# A nanobody against leucine–tRNA ligase

The target was leucine–tRNA ligase from an Oscillospiraceae bacterium, possibly just one domain of it.

Target sequence: MTGKMACQNDWPSFDETKTAAATVEMAVQVGGKLKGTVILPADCDEETVKSAALKVEKVQKAAEGMQIVKTIYIKNRLINLIVKPQ

Starting nanobody, numbered sequentially along the chain: QVQLQESGGGLVQPGGSLRLSCAASGDISSDATVGWYRQAPGHQRELVAVKADADTTGYTESVKGRFTISRDNARKMVYLQMNSLKPEDTAVYYCNALQRGSGPYRGRFEEYWGQGTQVTVSS

The predicted pose of the binder on its target:
Amino acid sequence: MTGKMACQNDWPSFDETKTAAATVEMAVQVGGKLKGTVILPADCDEETVKSAALKVEKVQKAAEGMQIVKTIYIKNRLINLIVKPQ
Amino acid sequence: QVQLQESGGGLVQPGGSLRLSCAASGDISSDATVGWYRQAPGHQRELVAVKADADTTGYTESVKGRFTISRDNARKMVYLQMNSLKPEDTAVYYCNALQRGSGPYRGRFEEYWGQGTQVTVSS
């Protein structure tokens, strides 16, 4: 599976029946702590998942006054944001 | 409730091997995402290896080809085989489990950590 199932926009609609297999739940960690969950189409790239993760309220709170210095993404399972004080 | 306990750490020479074990107790799900993280002095805790299911395994780049995560659901064990150890692998290693909540907690994850086991690679 390549990037053809882009989790951008423009999903083709070919069936009115929704399938749960089209989305995945991913854990969002900040440093060593779980802060939330994002639900996105499968096989999203790291930047798309990071953008969604940064919209999670607990992630925003954990990142106040912080900068993200590293991102570790395991496709379809989790994203880990490493932060340091500014 | 899940509790995790690591064992198998120790002192080893460069090039040596260790196998870490993580015993889980309680209601760990067979489809929980399990993993190993490590923290060296002066560093933040970092992901080492994660296993979500038989086909979904991830490693940080510095350990690829040297470390292997595995899992025995019947015995509620998670393992990390560490080969070709280097001084930079020296750290406290932590077992981690992430599992989906059930009932009113669907769509959320529960995260569990062990207390850690020390691995020291030194000549």

Every structure and binding outcome here was computed, and none was measured.

## CDR3 and CDR2

The first step paired Asn96Thr with Gly107Ser in the binder's CDR3. Asn96 had no lasting target contact, and Gly107 only grazed the target's Glu25 and Thr37. If both mutations were made, binding would probably be compromised. The variant could not be placed reliably, and we could not tell which mutation mattered.

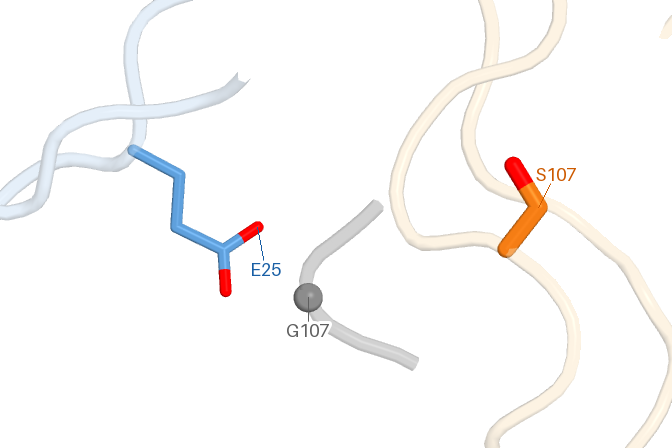
Gly107Ser near the target's Glu25, with the variant laid onto the earlier pose, the old residue gray, the new one orange and the target's residues blue. Here and below, any dashes link polar atoms that lie close in one sampled model; the text follows the consensus of the predictions, so the two can differ.

Next came Leu98Val, at a CDR3 residue resting against the target's Leu34. Predicted binding after this mutation deteriorated. No dependable pose emerged; valine is a carbon shorter and may have fallen short of its hydrophobic partner.

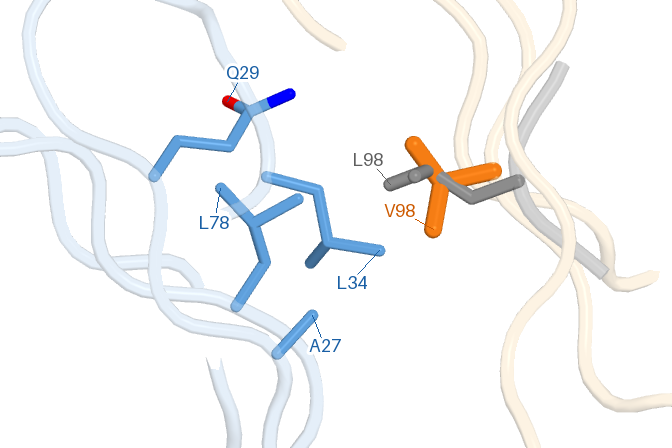
Leu98Val with the target's Ala27, Gln29, Leu34 and Leu78.

In CDR2, Ala52Arg replaced a small residue lying against the target's Arg77. This form was predicted to perform worse than the running best. Its pose was uncertain, but a long, positive side chain beside another arginine could bring both crowding and repulsion.

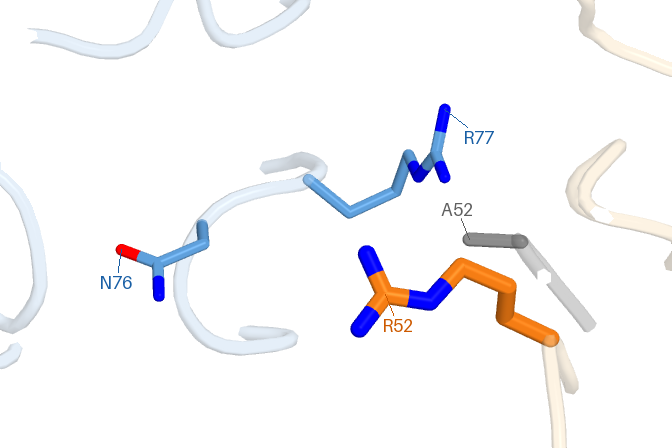
Ala52Arg beside the target's Asn76 and Arg77.

We then saw Asn96Thr again, now with Phe109Gln. Asn96 had no steady partner, whereas the ring of Phe109 covered the target's Glu25, Met26, Ala27 and Thr37. With this pair, binding would probably suffer. The complex was left unresolved. Losing a nonpolar cover was one possible cause, though Asn96Thr was common to both paired steps.

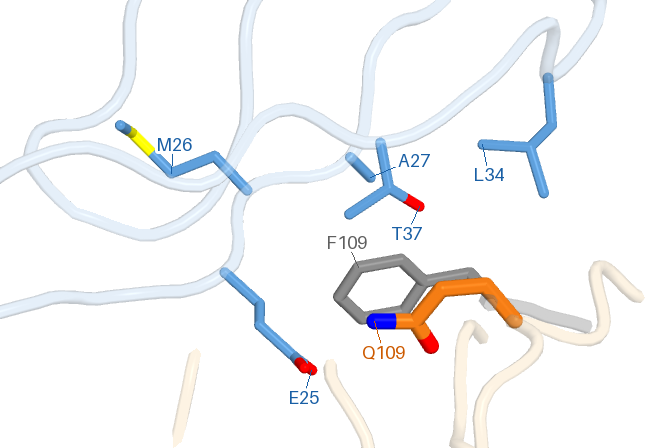
Phe109Gln, laid onto the earlier pose, with the target's Glu25, Met26, Ala27, Leu34 and Thr37.

Val50Ser changed a CDR2 residue that sat against the target's Ile74 and Leu78. Modelled binding deteriorated. There was no trustworthy pose to inspect, but a small hydroxyl side chain was presumably a poor partner for those greasy residues.

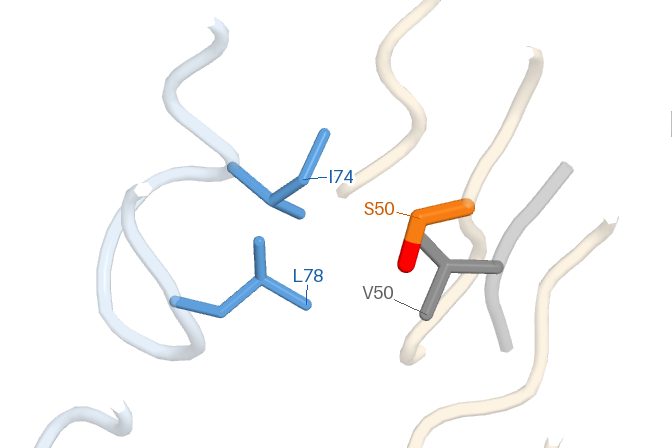
Val50Ser facing the target's Ile74 and Leu78.

## CDR1 and CDR3

That brought us to Thr33Ile in CDR1, where threonine only brushed the target's Arg77 and Leu78. Against the target, this form was predicted to outperform the running best, and it took over that role. Isoleucine settled against both residues, and the binder's Asp31 gained a salt bridge to Arg77, while its Phe109 let go of the target's Met26. The extra hydrocarbon probably suited the leucine and the arginine's nonpolar stem.

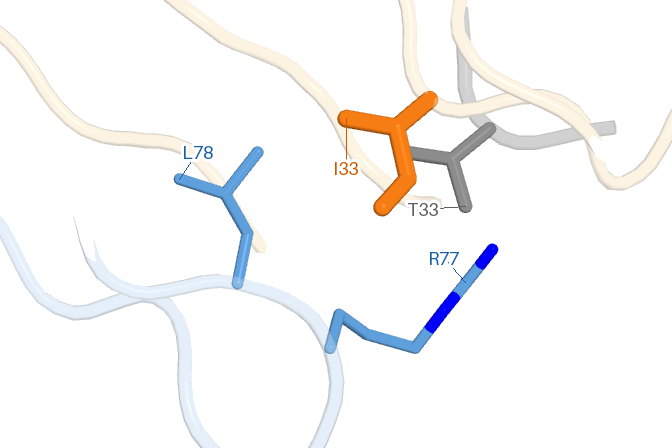
Thr33Ile with the target's Arg77 and Leu78.

The following step combined Asp31Ala and Phe109Gly. Asp31 held the target's Arg77 through that salt bridge and a backbone hydrogen bond, while Phe109 lay over the target's Glu25, Ala27 and Thr37. If both were made, binding would probably be severely compromised. No clear pose remained. A charge and a large nonpolar surface had gone together, so neither could take the blame alone.

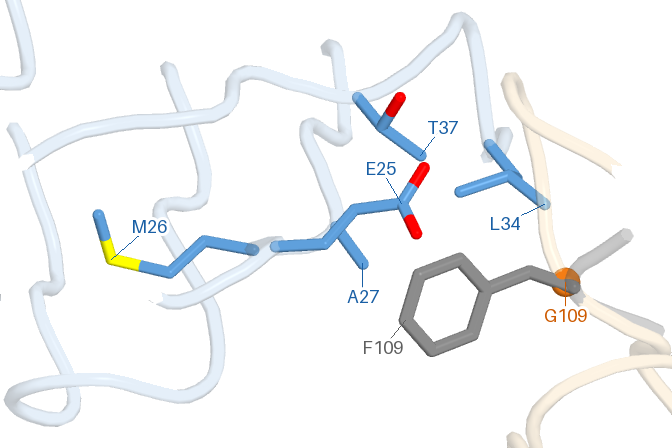
Phe109Gly, laid onto the earlier pose, with the target's Glu25, Met26, Ala27, Leu34 and Thr37.

Leu98Ile returned to the binder's contact with the target's Leu34. Predicted binding after the swap declined. The variant's placement was unreliable. Isoleucine, like valine, branches next to the backbone, and that shape may have fitted poorly in this version of the binder.

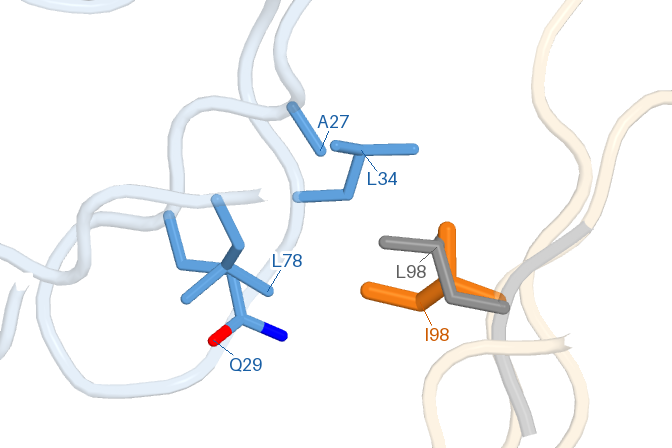
Leu98Ile among the target's Ala27, Gln29, Leu34 and Leu78.

Arg100Thr altered a CDR3 residue that formed a salt bridge with the target's Glu25. This form was predicted to perform on a par with the running best, and was not kept. Threonine hardly reached Glu25. The binder's Asp31 also lost its salt bridge, while Phe109 regained the target's Met26. Apparently these charge pairs added little overall, as often happens when water competes for them.

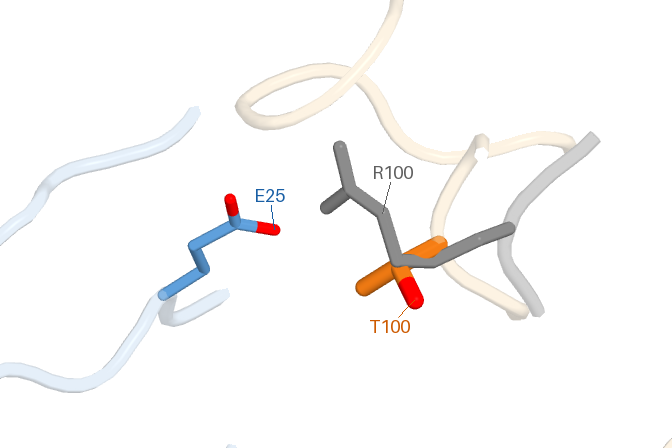
Arg100Thr near the target's Glu25.

## Around the target's Ile72, Ile74 and Glu25

Tyr59Met in CDR2 arrived together with Gly107Pro in CDR3. Tyr59 had skimmed the target's Ile72, and Gly107 its Glu25. If both were made, binding would probably improve, so this became the running best. Met59 still only skimmed Ile72, and Pro107 had no steady contact. Elsewhere, the binder's Val50 closed against the target's Leu78, and Phe109 against Met26. Proline might have stiffened the loop helpfully, but neither mutation was tried alone.

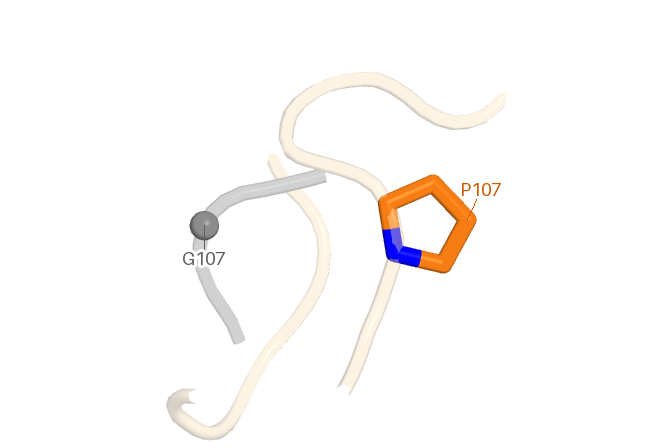
Gly107Pro, with the old binder laid onto the new pose and no target residue close enough to draw.

Then came Thr57Trp and Gly58Met in CDR2. Both original residues lightly touched the target's Ile74, and Gly58 also its Ile72. Predicted binding remained comparable, and the pair was set aside. Trp57 found no steady partner, while Met58 leaned on Ile72 and the binder's Ile33 and Ala52 reached Ile74.

In the framework, Tyr37 switched its hydrogen bond from the target's Gln29 to Asn80, Arg45 lost a backbone bond to the target's Gly32, and Leu47 left Asn80. Gains and losses may have cancelled.

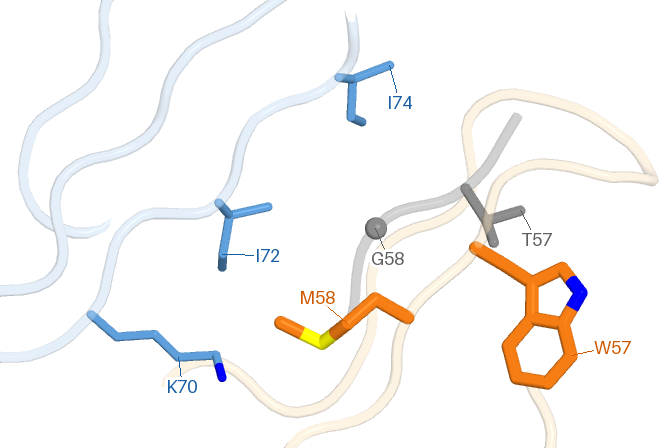
Gly58Met and Thr57Trp with the target's Lys70, Ile72 and Ile74.

Asp31Gly was next, paired with Phe109Glu. Asp31 now made just its backbone hydrogen bond to the target's Arg77, and Phe109 spanned the target's Glu25, Met26, Ala27 and Thr37. This form was predicted to perform far worse than the running best. It had no credible pose. Glutamate could have been repelled by Glu25, and glycine could have loosened CDR1, but the two effects were inseparable.

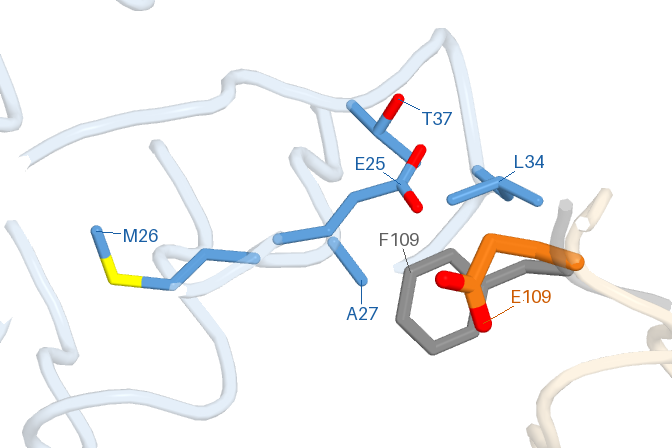
Phe109Glu with the target's Glu25, Met26, Ala27, Leu34 and Thr37.

Gly58Ala added a methyl group where the binder's glycine had grazed the target's Ile72 and Ile74. With this mutation, binding would probably be compromised. Alanine did meet Ile72, and the binder's Phe109 and Glu111 picked up the target's Leu34 and Lys33, respectively. But Arg45 lost its bond to Gly32, Leu47 left Asn80, and Val50 left Leu78. Even a small side chain seemed to shift how the binder sat.

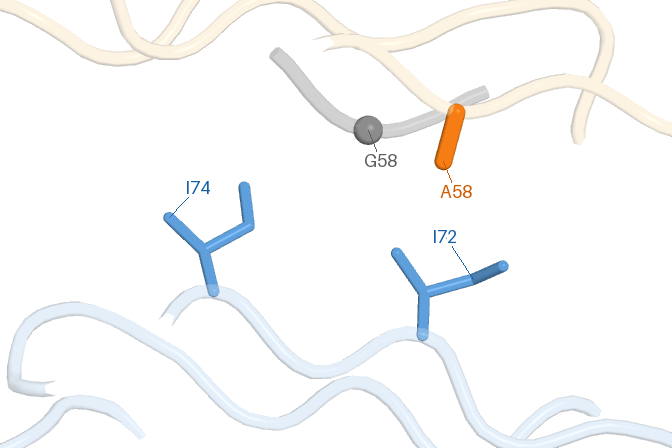
Gly58Ala beside the target's Ile72 and Ile74.

Gly58Leu put a larger group at that same lightly touching position. Computed binding deteriorated sharply. Leucine contacted both target isoleucines, and the binder's Ala52 reached Ile74, yet the framework lost its links to the target's Gln29, Gly32 and Asn80. The branched side chain may have acted as a wedge. Still, the methionine variant had shed those same links with little net cost, so the contacts did not fully explain the drop.

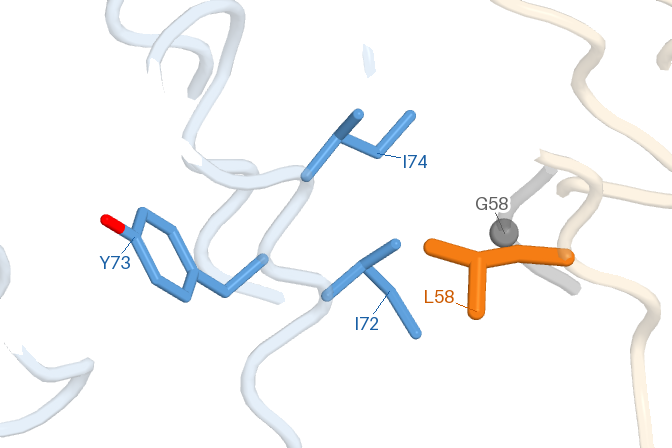
Gly58Leu with the target's Ile72, Tyr73 and Ile74.

## Around the target's Thr37, Leu34 and Arg77

We came back to binder positions 31 and 109 with Asp31Gln and Phe109Met. Aspartate had bonded through its backbone to the target's Arg77, and phenylalanine had covered Glu25, Met26, Ala27 and Thr37. This form was predicted to perform better than the running best and replaced it. Gln31 kept the backbone bond, Met109 rested on Thr37 alone, and the binder's Arg45 nestled against the target's Gly32. A flexible nonpolar side chain may have seated more easily than the ring, though glutamine could equally have contributed.

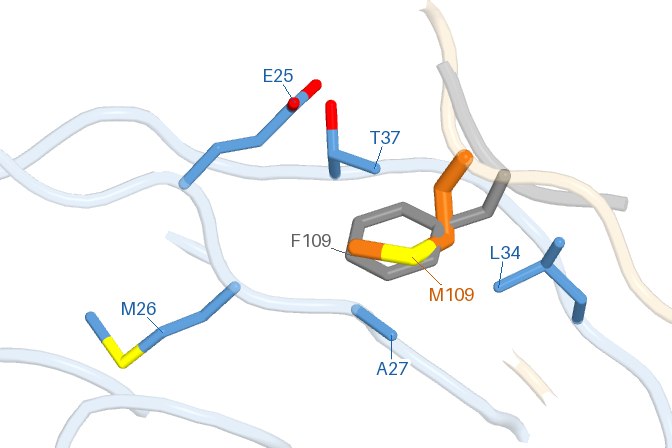
Phe109Met with the target's Glu25, Met26, Ala27, Leu34 and Thr37.

Glu111Ser shortened a CDR3 residue that hydrogen-bonded to the target's Gln29 and the backbone of Leu34, and also lay against Leu34. If it were made, binding would probably improve, and it was carried forward. Serine kept the Leu34 contact without those hydrogen bonds, and the binder's Val50 slipped off the target's Leu78. The contacts did not explain the gain; perhaps partly burying a carboxylate had cost more than its bonds repaid.

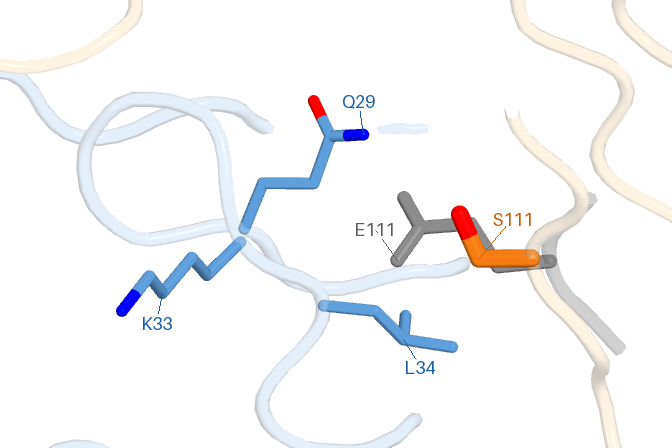
Glu111Ser with the target's Gln29, Lys33 and Leu34.

Leu98Ile then reappeared, with the binder's leucine now lying against the target's Ala27 and Leu34. Predicted binding remained comparable, and leucine stayed. Isoleucine only brushed the target's Ala27, Gln29 and Leu78, while the binder's Met109 reached Glu25. The same mutation had been unfavorable earlier, so its cost apparently depended on the surrounding residues.

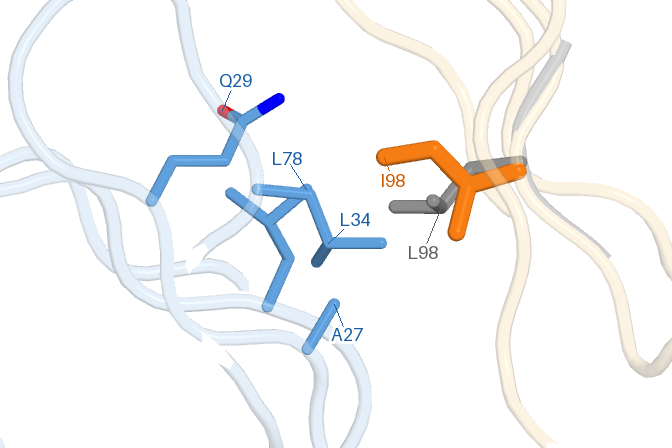
Leu98Ile in the later binder, with the target's Ala27, Gln29, Leu34 and Leu78.

Ala52Leu and Thr56Ile were combined in CDR2. Ala52 lay against the target's Arg77 and bonded to it through the backbone, while Thr56 just touched the target's Ile74. This form was predicted to perform far worse than the running best. The binder adopted a different pose, with Leu52 on the target's Leu40, Pro41 and Thr48, and Ile56 on its Thr48, Ser51 and Lys55. As with arginine, position 52 may have lacked room, although Thr56Ile could also have contributed.

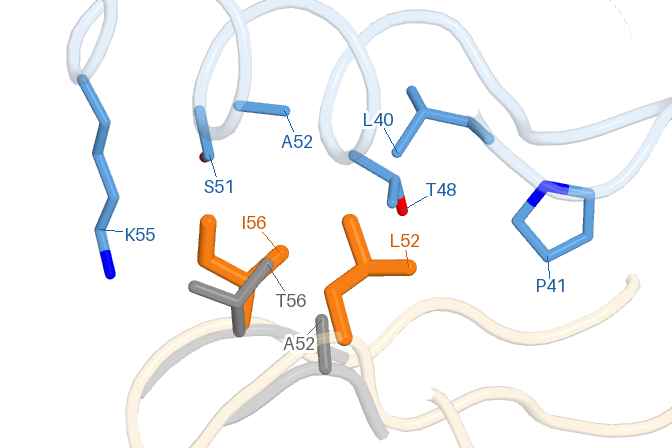
Ala52Leu and Thr56Ile, with the old binder laid onto the new pose, near the target's Leu40, Pro41, Thr48, Ser51 and Lys55.

## What this target wants from a binder

The best design overall carried Asp31Gln, Thr33Ile, Tyr59Met, Gly107Pro, Phe109Met and Glu111Ser. It was predicted to bind far better than the starting nanobody, with a confidently modelled interface.

Final sequence: QVQLQESGGGLVQPGGSLRLSCAASGDISSQAIVGWYRQAPGHQRELVAVKADADTTGMTESVKGRFTISRDNARKMVYLQMNSLKPEDTAVYYCNALQRGSGPYRPRMESYWGQGTQVTVSS

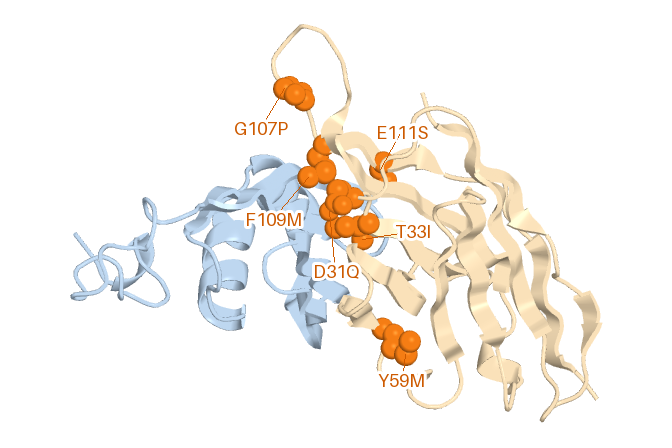
The final complex, with the target pale blue, the binder pale orange and the side chains that differ from the start as orange spheres.

The predictions favored moderately sized nonpolar side chains on the binder: Ile33 against the target's Arg77 and Leu78, Val50 against Ile74, Leu98 against Ala27 and Leu34, and Met109 against Thr37. They favored small residues at binder positions 52, 58 and 111, namely alanine, glycine and serine.

The target's Arg77 was held by backbone hydrogen bonds from binder positions 31 and 52, with no acidic residue needed at 31. The binder's Arg100 kept its salt bridge to Glu25, though it had looked dispensable. The framework, never mutated, supplied Tyr37 against the target's Gln29 and Gly32, Arg45 against Gly32, and Leu47 against Ile72 and Asn80.

The predictions argued against serine at binder position 50, valine at 98, bulk at 52, and alanine or leucine at 58. Glycine and polar residues at 109 also looked unfavorable, although they appeared only alongside other mutations. Above all, the models favored a comfortable fit across the whole interface over extra contacts at any one spot.